The starting design is an antibody Fv modelled against a mostly helical face of a cytoplasmic protein from Enterobacteriaceae, with loops from both VH and VL in contact.

Target: MMNALELQALRRIFDMTIEECTIYITQDNNSATWQRWEAGDIPISPEIIARLKEMKARRQRRINAIVDKINNRIGNNTMRYFPDLSSFQSIYTEGDFIEWKIYQSVAAELFAHDLERLC

Starting design: VH: EVQLVESGGGLVQPGGSLRLSCAASGFTFIGYDMNWVRQAPGKGLEWVGEINDVEHGGTTHYAESVKGRFTISRDDSKNSLYLQMNSLKTEDTAVYYCARLGGGVALGPSEEGENDPWGQGTTVTVSS VL: DIVMTQTPLSLSVTPGQPASISCKSSQSLLSFNGRTYLNWVLQKPGQSPQRLIYEASNRVSGVPDRFSGSGSGTDFTLKISRVEAEDVGVYYCMQSNYGYTFGQGTKLEIK

Folding the sequences together gives this model.
């Protein structure tokens, strides 16, 4: 369902450290288990695969929604980019760490495709 | 439940001004572009303008027929959309709808649905 | 500005019979992302407008499967396979590729 290299790639897409993944995704602070997953030493928990697939799906839905809005707009294709969680929370007061990382990953990808400028 | 409720319509003389309000509920308002659409008596739908979501700076765009006379604004803290109409003409007589015409960029799980909530409309009559 | 042209502007249909409405845009509604931003909107008598079809052929959740959309580029069609009394109203095509523009509307009546 998800192999070790795909796990590594997904973590990089969200710009998360292993420690951050264990705090915010597994919520067990168990970096050793995550390291073994990324090494291919043990199979990834099916529950964690499901959480990661949901994060990936949310990311894709945001990309699709913003692209649709870009096509519906007259003019400005400039999206805000938040260097830290507190700046993100100034706009999204109840935004959490995972939402921030999904947001940042989406904005970076849209910029990389010349679909959004960042500000 | 997603709802949009317009208010502020009425009778006004040519050259006058009027401010419409739209109260939004049941969705994360700041993540959506919002729109005004009008329908003159016996006529079709006409887009009036839009205001973008907070991630895109709340930028506004208008149909040529109202540009320079109408101003769209939003107050995200009150989940409210506004249309300030100045220098009104008889041809501005219409039912005015607020509408969410595009998908959202709201945080959290995506809001399912291809539905666009429209309000029930508020009537503006411009006549001497 | 993108101009949307509907035909016919009025349609009278016997219940149970099919109906077809054509919409032509002044420029292609195919976007760079491969999606076609053509929509169909219904305004029933005394009600606010509601979208039936998005992206040329996708039904909005809750819309009966007797409604179908087709077409690409500049030429689009809405079909109702079997018209029912509740389908009366005015049908608009609406482009959403660059701002918004509505067609003139097609009034559907039961004869």
């Amino acid at each position: 369902m998800m192999n070790a290299l795909e796990l590594q790639a997904l973590r990089r897409i969200f710009d998360m450290t292993i420690e951050e993944c264990t705090i915010y995704i597994t919520q067990d602070n168990n970096s050793a288990t995550w390291q073994r997953w990324e090494a291919g030493d043990i199979p990834i928990s099916p529950e964690i695969i499901a959480r990661l697939k949901e994060m990936k799906a949310r990311r894709q839905r945001r990309i699709n929604a913003i692209v649709d809005k870009i096509n519906n707009r007259i003019g400005n294709n400039t999206m805000r980019y938040f260097p830290d969680l507190s700046s993100f929370q100034s706009i999204y007061t109840e935004g959490d760490f995972i939402e921030w990382k999904i947001y940042q990953s989406v904005a970076a990808e849209l910029f990389a495709h010349d679909l959004e400028r960042l500000c | 439940e997603v709802q949009l409720v317009e208010s502020g319509g009425g009778l006004v003389q040519p050259g006058g001004s009027l401010r419409l309000s739209c109260a939004a509920s049941g969705f994360t308002f700041i993540g959506y572009d919002m729109n005004w659409v009008r329908q003159a008596p016996g006529k079709g739908l006409e887009w009036v303008g839009e205001i973008n979501d907070v991630e895109h700076g709340g930028t506004t765009h208008y149909a040529e027929s109202v540009k320079g006379r109408f101003t769209i604004s939003r107050d995200d803290s009150k989940n409210s959309l506004y249309l300030q109409m100045n220098s009104l003409k008889t041809e501005d007589t219409a039912v005015y709808y607020c509408a969410r015409l595009g998908g959202g960029v709201a945080l959290g799980p995506s809001e399912e649905g291809e539905n666009d909530p429209w309000g029930q409309g508020t009537t503006v009559t411009v006549s001497s | 500005d993108i101009v949307m042209t509907q035909t016919p502007l009025s349609l009278s249909v016997t219940p149970g019979q099919p109906a077809s409405i054509s919409c032509k845009s002044s420029q292609s509604l195919l976007s760079f992302n491969g999606r076609t931003y053509l929509n169909w909107v219904l305004q029933k008598p005394g009600q606010s407008p509601q979208r039936l079809i998005y992206e040329a052929s996708n039904r909005v959740s809750g819309v009966p499967d007797r409604f179908s959309g087709s077409g690409s580029g500049t030429d689009f069609t809405l079909k109702i396979s079997r018209v029912e009394a509740e389908d009366v109203g005015v049908y608009y095509c609406m482009q959403s590729n660059y701002g918004y523009t509505f067609g003139q509307g097609t009034k559907l009546e039961i004869k």

Numbering is sequential along each chain. Binder residues are marked VH or VL, and unmarked residues belong to the target. Structures and outcomes alike are computed predictions, not measurements.

VH D33 and VH D53 form salt bridges with K69 and R73, while VH E55 pairs with R62. In the third VH loop, VH V105 lies against A65, I66 and K69, and VH L107 against F88, Y92 and E99. VL F32 covers V67, N71 and L115, and VL R35 pairs with D68. Each step is compared with the incumbent, the best design so far.

Step 1 changes T to Y at position 59 of VH and N to Q at position 97 of VL. The threonine has no steady partner, and the asparagine grazes N71 and N72. The variant is predicted to bind worse and is dropped. It has no reliable placement on the target, and the sparse original contacts do not explain the loss.

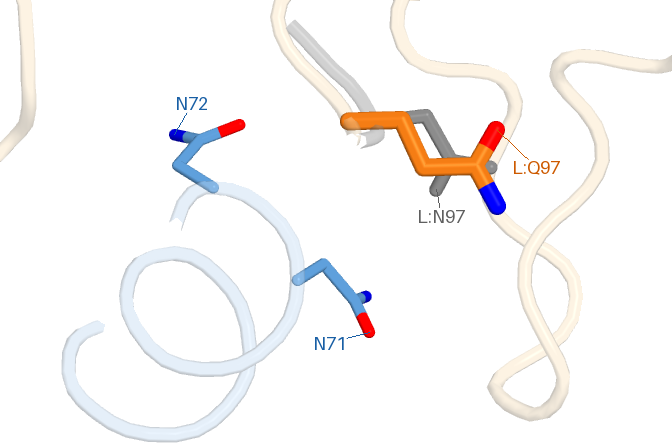
N to Q at VL position 97 near N71 and N72, overlaid on the earlier pose, with the old side chain gray, the new one orange and the target blue. Throughout, dashed lines are the polar contacts of just the one model drawn; the text counts only contacts that most of the models share.

Step 2 changes H to W at VH position 56 and S to N at VL position 31. The histidine hydrogen-bonds to R73 and E116 and rests against R73 and M79; the serine hydrogen-bonds to N71. This pair underperforms in silico, and its pose is uncertain. Either replacement may disturb hydrogen bonds that depend on side-chain shape.

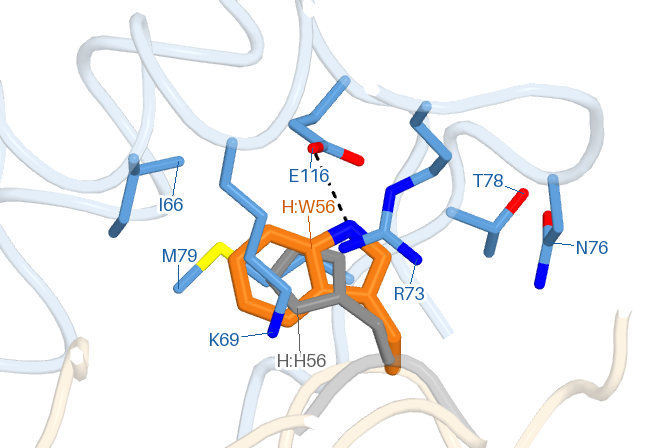
H to W at VH position 56, among residues including K69, R73, M79 and E116.

Step 3 makes two VH edits, N to L at position 52 and E to D at position 55. The asparagine leans on R73. Besides pairing with R62, the glutamate hydrogen-bonds to Y92, touches Y103 and bonds backbone to backbone with R80. The edits are predicted to weaken binding. No dependable pose emerges, so aspartate's shorter reach and leucine's lack of polarity are only possible causes.

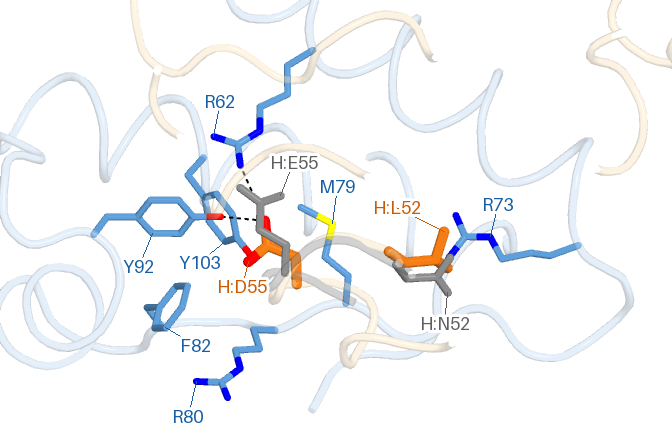
E to D at VH position 55 and N to L at VH position 52, with R62, R73, R80, Y92 and Y103.

In step 4, H to Y at VH position 56 replaces the partner of R73 and E116, and N to T at VL position 97 alters the light contact with N71 and N72. Predicted binding is worse, and the new contacts cannot be assigned. Tyrosine, like tryptophan, may be unable to reproduce histidine's hydrogen bonds.

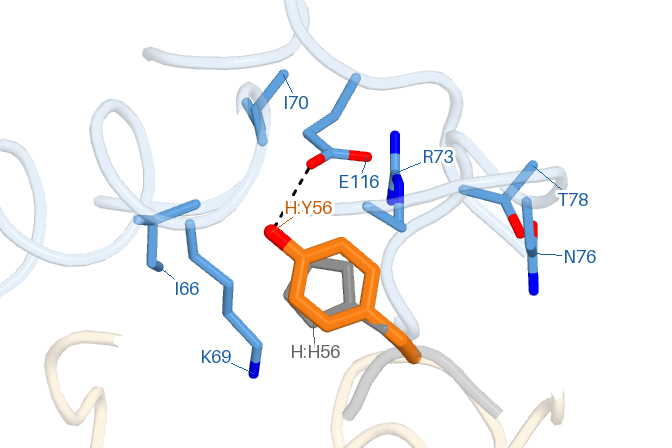
H to Y at VH position 56, with neighbours including K69, R73 and E116.

Step 5 combines D to R at VH position 33 with S to A at VL position 96. The aspartate pairs with K69 and R73, whereas the serine only brushes N71 and N72. The variant underperforms in silico, leaving the starting design as the incumbent. Its pose is unresolved, but an arginine facing these basic residues would plausibly be repelled.

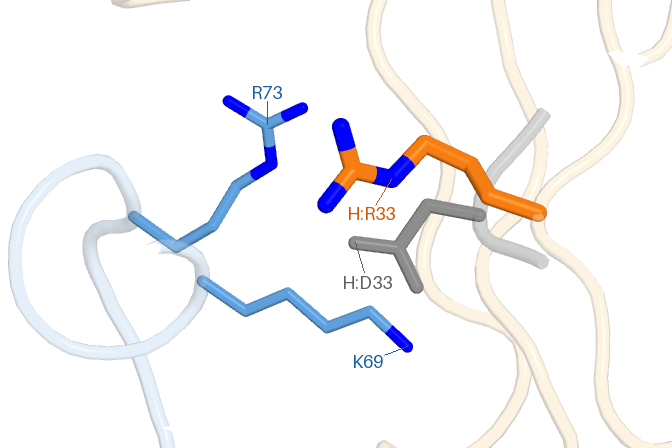
D to R at VH position 33, beside K69 and R73.

Step 6 changes G to F at position 57 and S to D at position 110, both in VH. The glycine makes no lasting contact, and the serine just reaches R61. This variant is predicted to bind far better and becomes the incumbent. VH F57 lies across T78, M79, R80 and C119, and VH V54 gains a backbone hydrogen bond to R80. VH D110 has no steady partner, so covering the target's strands with a ring is the likelier cause, although neither edit is tested alone.

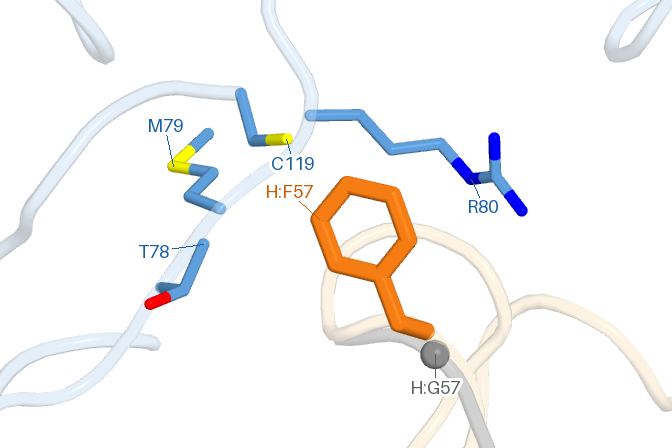
G to F at VH position 57, with T78, M79, R80 and C119.

Step 7 edits VL, with R to Y at position 35 and N to E at position 97. The arginine pairs with D68, and the asparagine skims N71 and N72. Together the edits are predicted to weaken binding. VL E97 makes a backbone hydrogen bond with N72, but VL Y35 finds no stable contact, suggesting that the lost salt bridge outweighs the gain.

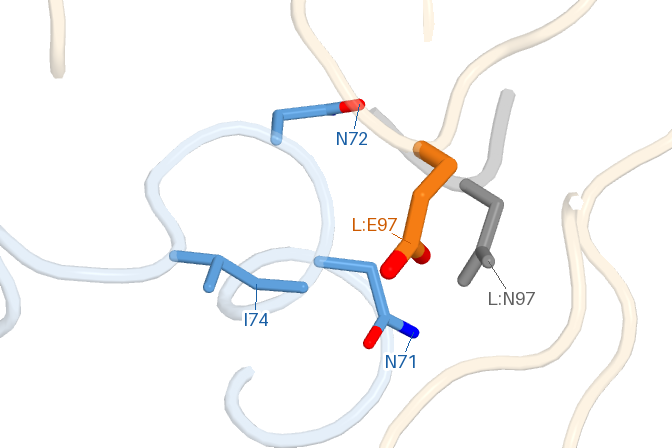
N to E at VL position 97, near N71, N72 and I74.

Step 8 changes D to Y at VH position 53, a salt-bridge partner of K69, and G to L at VL position 99, which lightly touches N71. The result underperforms badly in silico and cannot be placed reliably. Loss of the charge pair, crowding where glycine was, or both could be responsible.

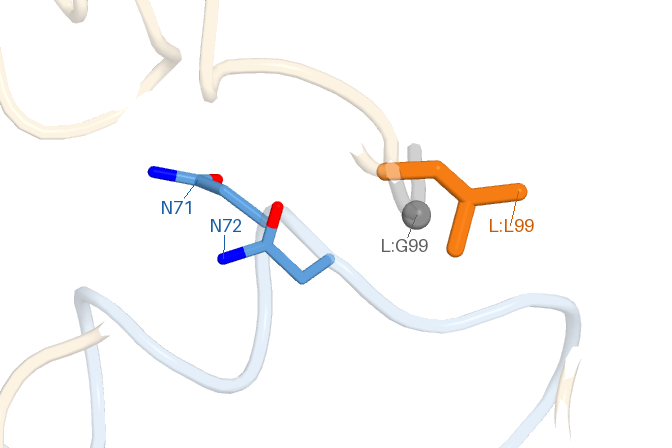
G to L at VL position 99, near N71 and N72.

Step 9 changes A to Q at position 106 and G to N at position 108 of VH. The alanine has only a glancing contact with R62, as does the glycine with R58 and E99. The edits are predicted to strengthen binding, and both are carried forward. VH Q106 makes a backbone hydrogen bond to R62, while VH N108 rests on R58 and hydrogen-bonds to R61. VH P109 also settles against R62, though VL Y37 loses its packing with D68. A closer fit along this arginine-rich helix probably accounts for the gain.

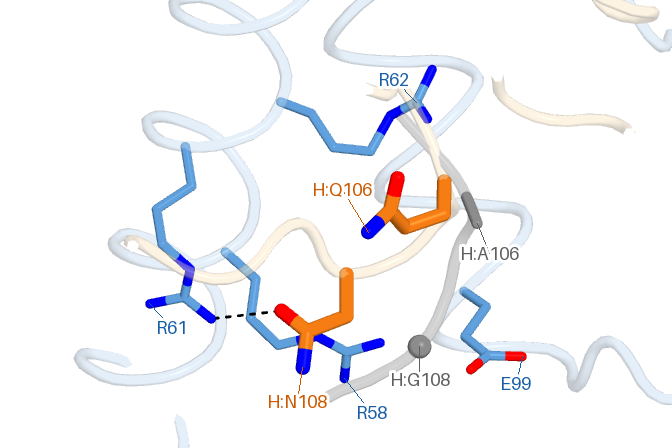
G to N at VH position 108 and A to Q at VH position 106, with R58, R61, R62 and E99.

Step 10 pairs E to D at VH position 55, the partner of R62, R80, Y92 and Y103, with L to I at VH position 107, which sits against F88, Y92 and E99. Predicted binding is far worse. VH D55 keeps the polar bonds but no longer packs against Y92, and VH I107 leaves the aromatic patch and merely grazes R61. VH Q106 and VH P109 lose their respective bond and packing with R62, and VL F32 loses its packing with N71. Isoleucine's branching near the backbone may unseat the loop, though the aspartate may contribute.

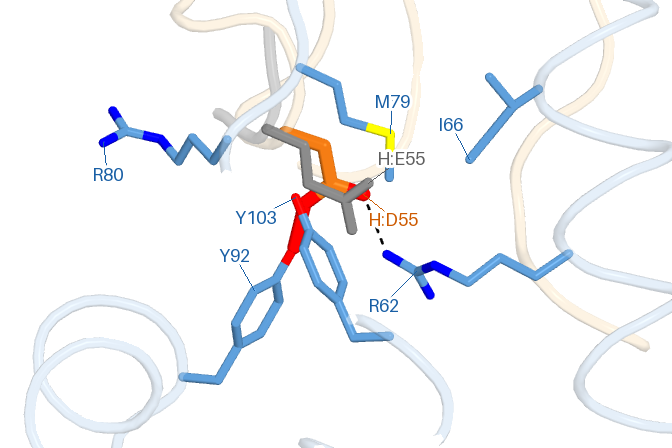
E to D at VH position 55, with residues including R62, R80, Y92 and Y103.

Step 11 introduces H to E at VH position 56 and S to I at VL position 96. The histidine contacts R73 and M79 and hydrogen-bonds to E116; the serine brushes N71 and N72. The variant is predicted to bind far worse and yields no trustworthy pose. Glutamate may turn the bond with E116 into a repulsion, and isoleucine may crowd the target loop.

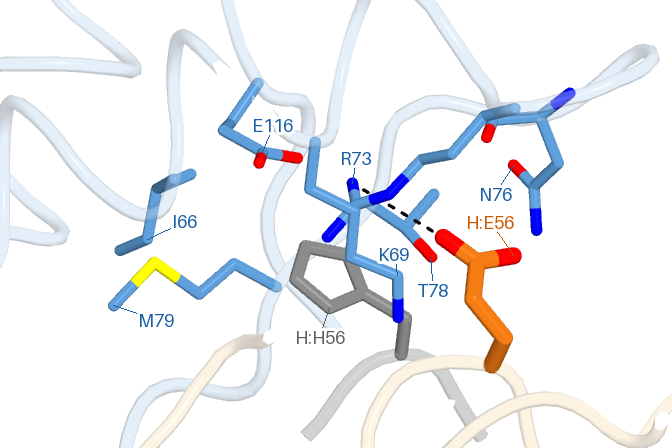
H to E at VH position 56, with K69, R73, M79 and E116 among the residues shown.

Step 12 changes G to V at position 31 and Q to P at position 106 of VH. The glycine just touches K69, and the glutamine has a backbone hydrogen bond to R62. This design outperforms the incumbent in silico and replaces it. Yet VH V31 only grazes Y92, VH P106 only grazes R62, and VH I30 and VH E55 stop packing against Y92. The contacts do not explain the gain; proline may stiffen the loop in a useful shape.

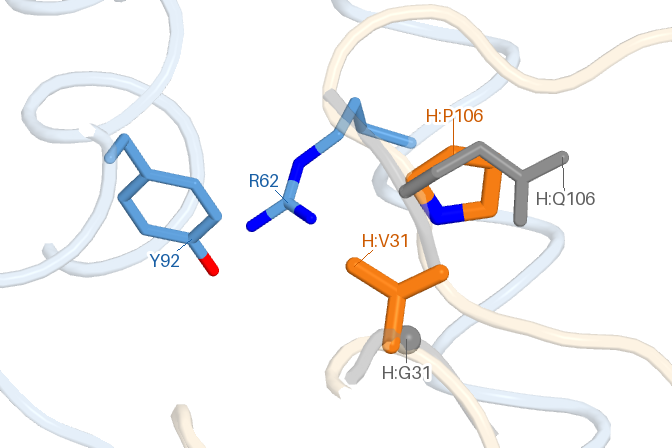
Q to P at VH position 106 and G to V at VH position 31, with R62 and Y92.

Step 13 changes I to M at VH position 30 and G to L at VH position 104, which lightly touch I91 and A65, respectively. The pair is predicted to weaken binding. VH M30 meets Y92 and VH L104 makes a backbone hydrogen bond to D68, but the pose shifts. K69 exchanges VH D33 for VH E55 and VH V31 as partners, and VH V105 loses its bond to R62. The added bulk may push the binder into a less favorable position.

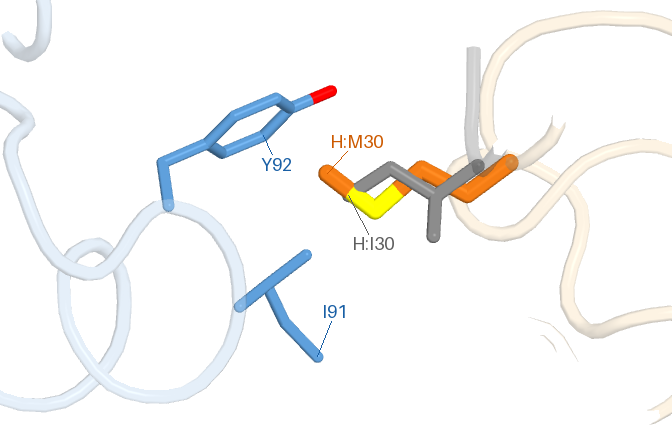
I to M at VH position 30, beside I91 and Y92.

Step 14 makes V to G at position 105 and L to I at position 107 of VH. The valine covers A65 and I66 and has a backbone bond to R62; the leucine meets F88, Y92 and E99. The variant underperforms by a wide margin in silico. Neither new residue holds a steady contact, VH N108 loses R58 and R61, and VH P109 loses R62. The original nonpolar pair probably anchors the whole loop.

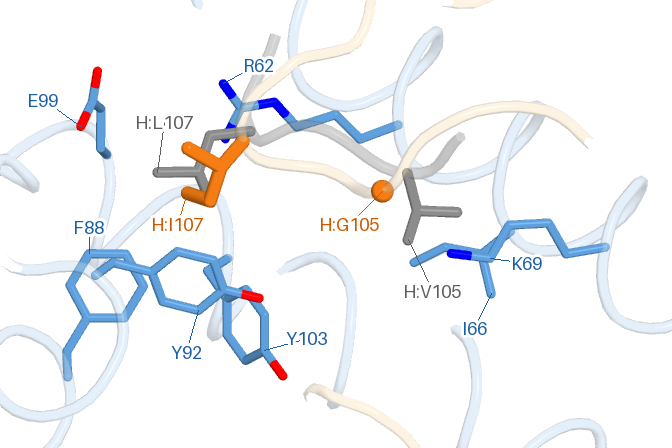
L to I at VH position 107 and V to G at VH position 105, with R62, I66, F88, Y92 and E99.

In step 15, F to D at VH position 57 replaces the ring on T78, M79, R80 and C119, and N to M at VL position 97 replaces a marginal neighbour of N71 and N72. Binding is predicted to be much worse. VH D57 forms a salt bridge with R80, while VL M97 remains peripheral. A charge pair here apparently cannot substitute for broad aromatic packing.

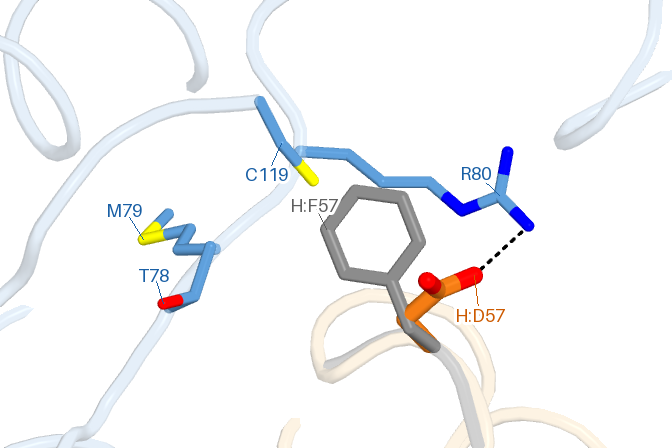
F to D at VH position 57, with T78, M79, R80 and C119.

Step 16 changes V to T at VH position 105, the contact for R62, A65 and I66, and R to K at VL position 35, the partner of D68. The design underperforms in silico. VL K35 keeps the salt bridge, but VH T105 moves to R61 and N64 and hydrogen-bonds to D68. Despite some new contacts elsewhere, VH D33 loses K69 and VH E50 loses its salt bridge with R73. The hydroxyl may draw the loop away from its nonpolar seat.

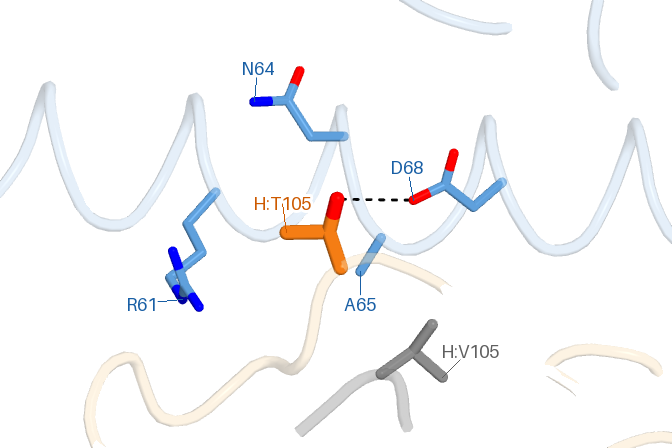
V to T at VH position 105, with the old binder overlaid on the new pose beside R61, N64, A65 and D68.

Step 17 changes V to A at position 54 and F to W at position 57 of VH. The valine touches I91 and has a backbone bond to R80, and the phenylalanine covers T78, M79, R80 and C119. Predicted binding is essentially unchanged, so the incumbent stays. VH A54 keeps the backbone bond but not the I91 contact, and VH W57 covers the same patch. Either ring seems acceptable, although the edits could offset each other.

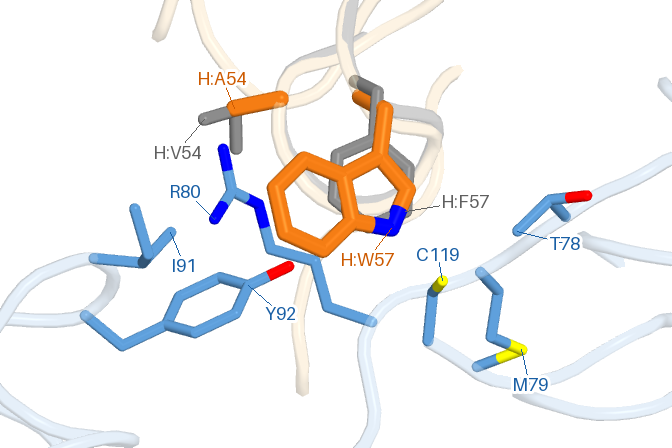
F to W at VH position 57 and V to A at VH position 54, with T78, M79, R80, I91, Y92 and C119.

The best design overall comes from step 12 and is predicted to bind far better than the start, with a confidently modelled interface. It carries VH V31, VH F57, VH P106, VH N108 and VH D110, with VL unchanged.

Final design: VH: EVQLVESGGGLVQPGGSLRLSCAASGFTFIVYDMNWVRQAPGKGLEWVGEINDVEHFGTTHYAESVKGRFTISRDDSKNSLYLQMNSLKTEDTAVYYCARLGGGVPLNPDEEGENDPWGQGTTVTVSS VL: DIVMTQTPLSLSVTPGQPASISCKSSQSLLSFNGRTYLNWVLQKPGQSPQRLIYEASNRVSGVPDRFSGSGSGTDFTLKISRVEAEDVGVYYCMQSNYGYTFGQGTKLEIK

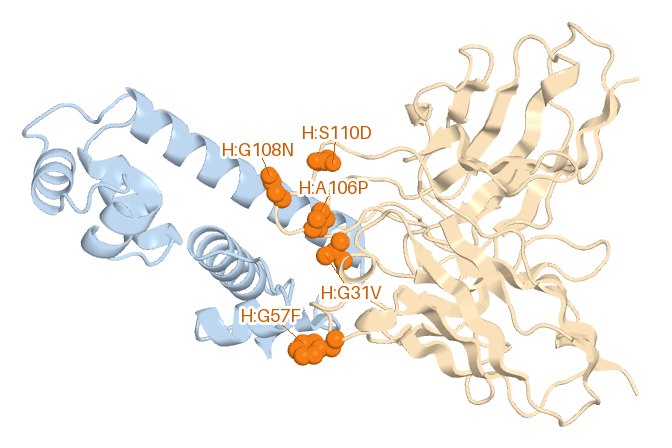
The final complex, with the target pale blue, the binder pale orange and side chains that differ from the start as orange spheres.

Because the edits come in pairs, preferences at single positions remain inferences. The predictions favor an aromatic ring at VH position 57 over the target's strands, valine at VH position 105 against A65 and I66, and leucine at VH position 107 against F88 and Y92. Along the helix bearing R58, R61 and R62, they favor a loop with VH P106 and a hydrogen-bonding VH N108. Complementary charges complete the modelled interface: VH D33 and VH D53 for K69, VH E50 for R73, VH E55 for R62 and VL R35 for D68, with VH H56 hydrogen-bonding to E116. The predictions disfavor designs that remove or reverse the tested charge pairs, shorten VH E55, replace VH H56 with a larger ring or an acid, or put an acid at VH position 57. They also count against added bulk at VH G104 or VL G99, glycine or threonine at VH position 105, and isoleucine at VH position 107.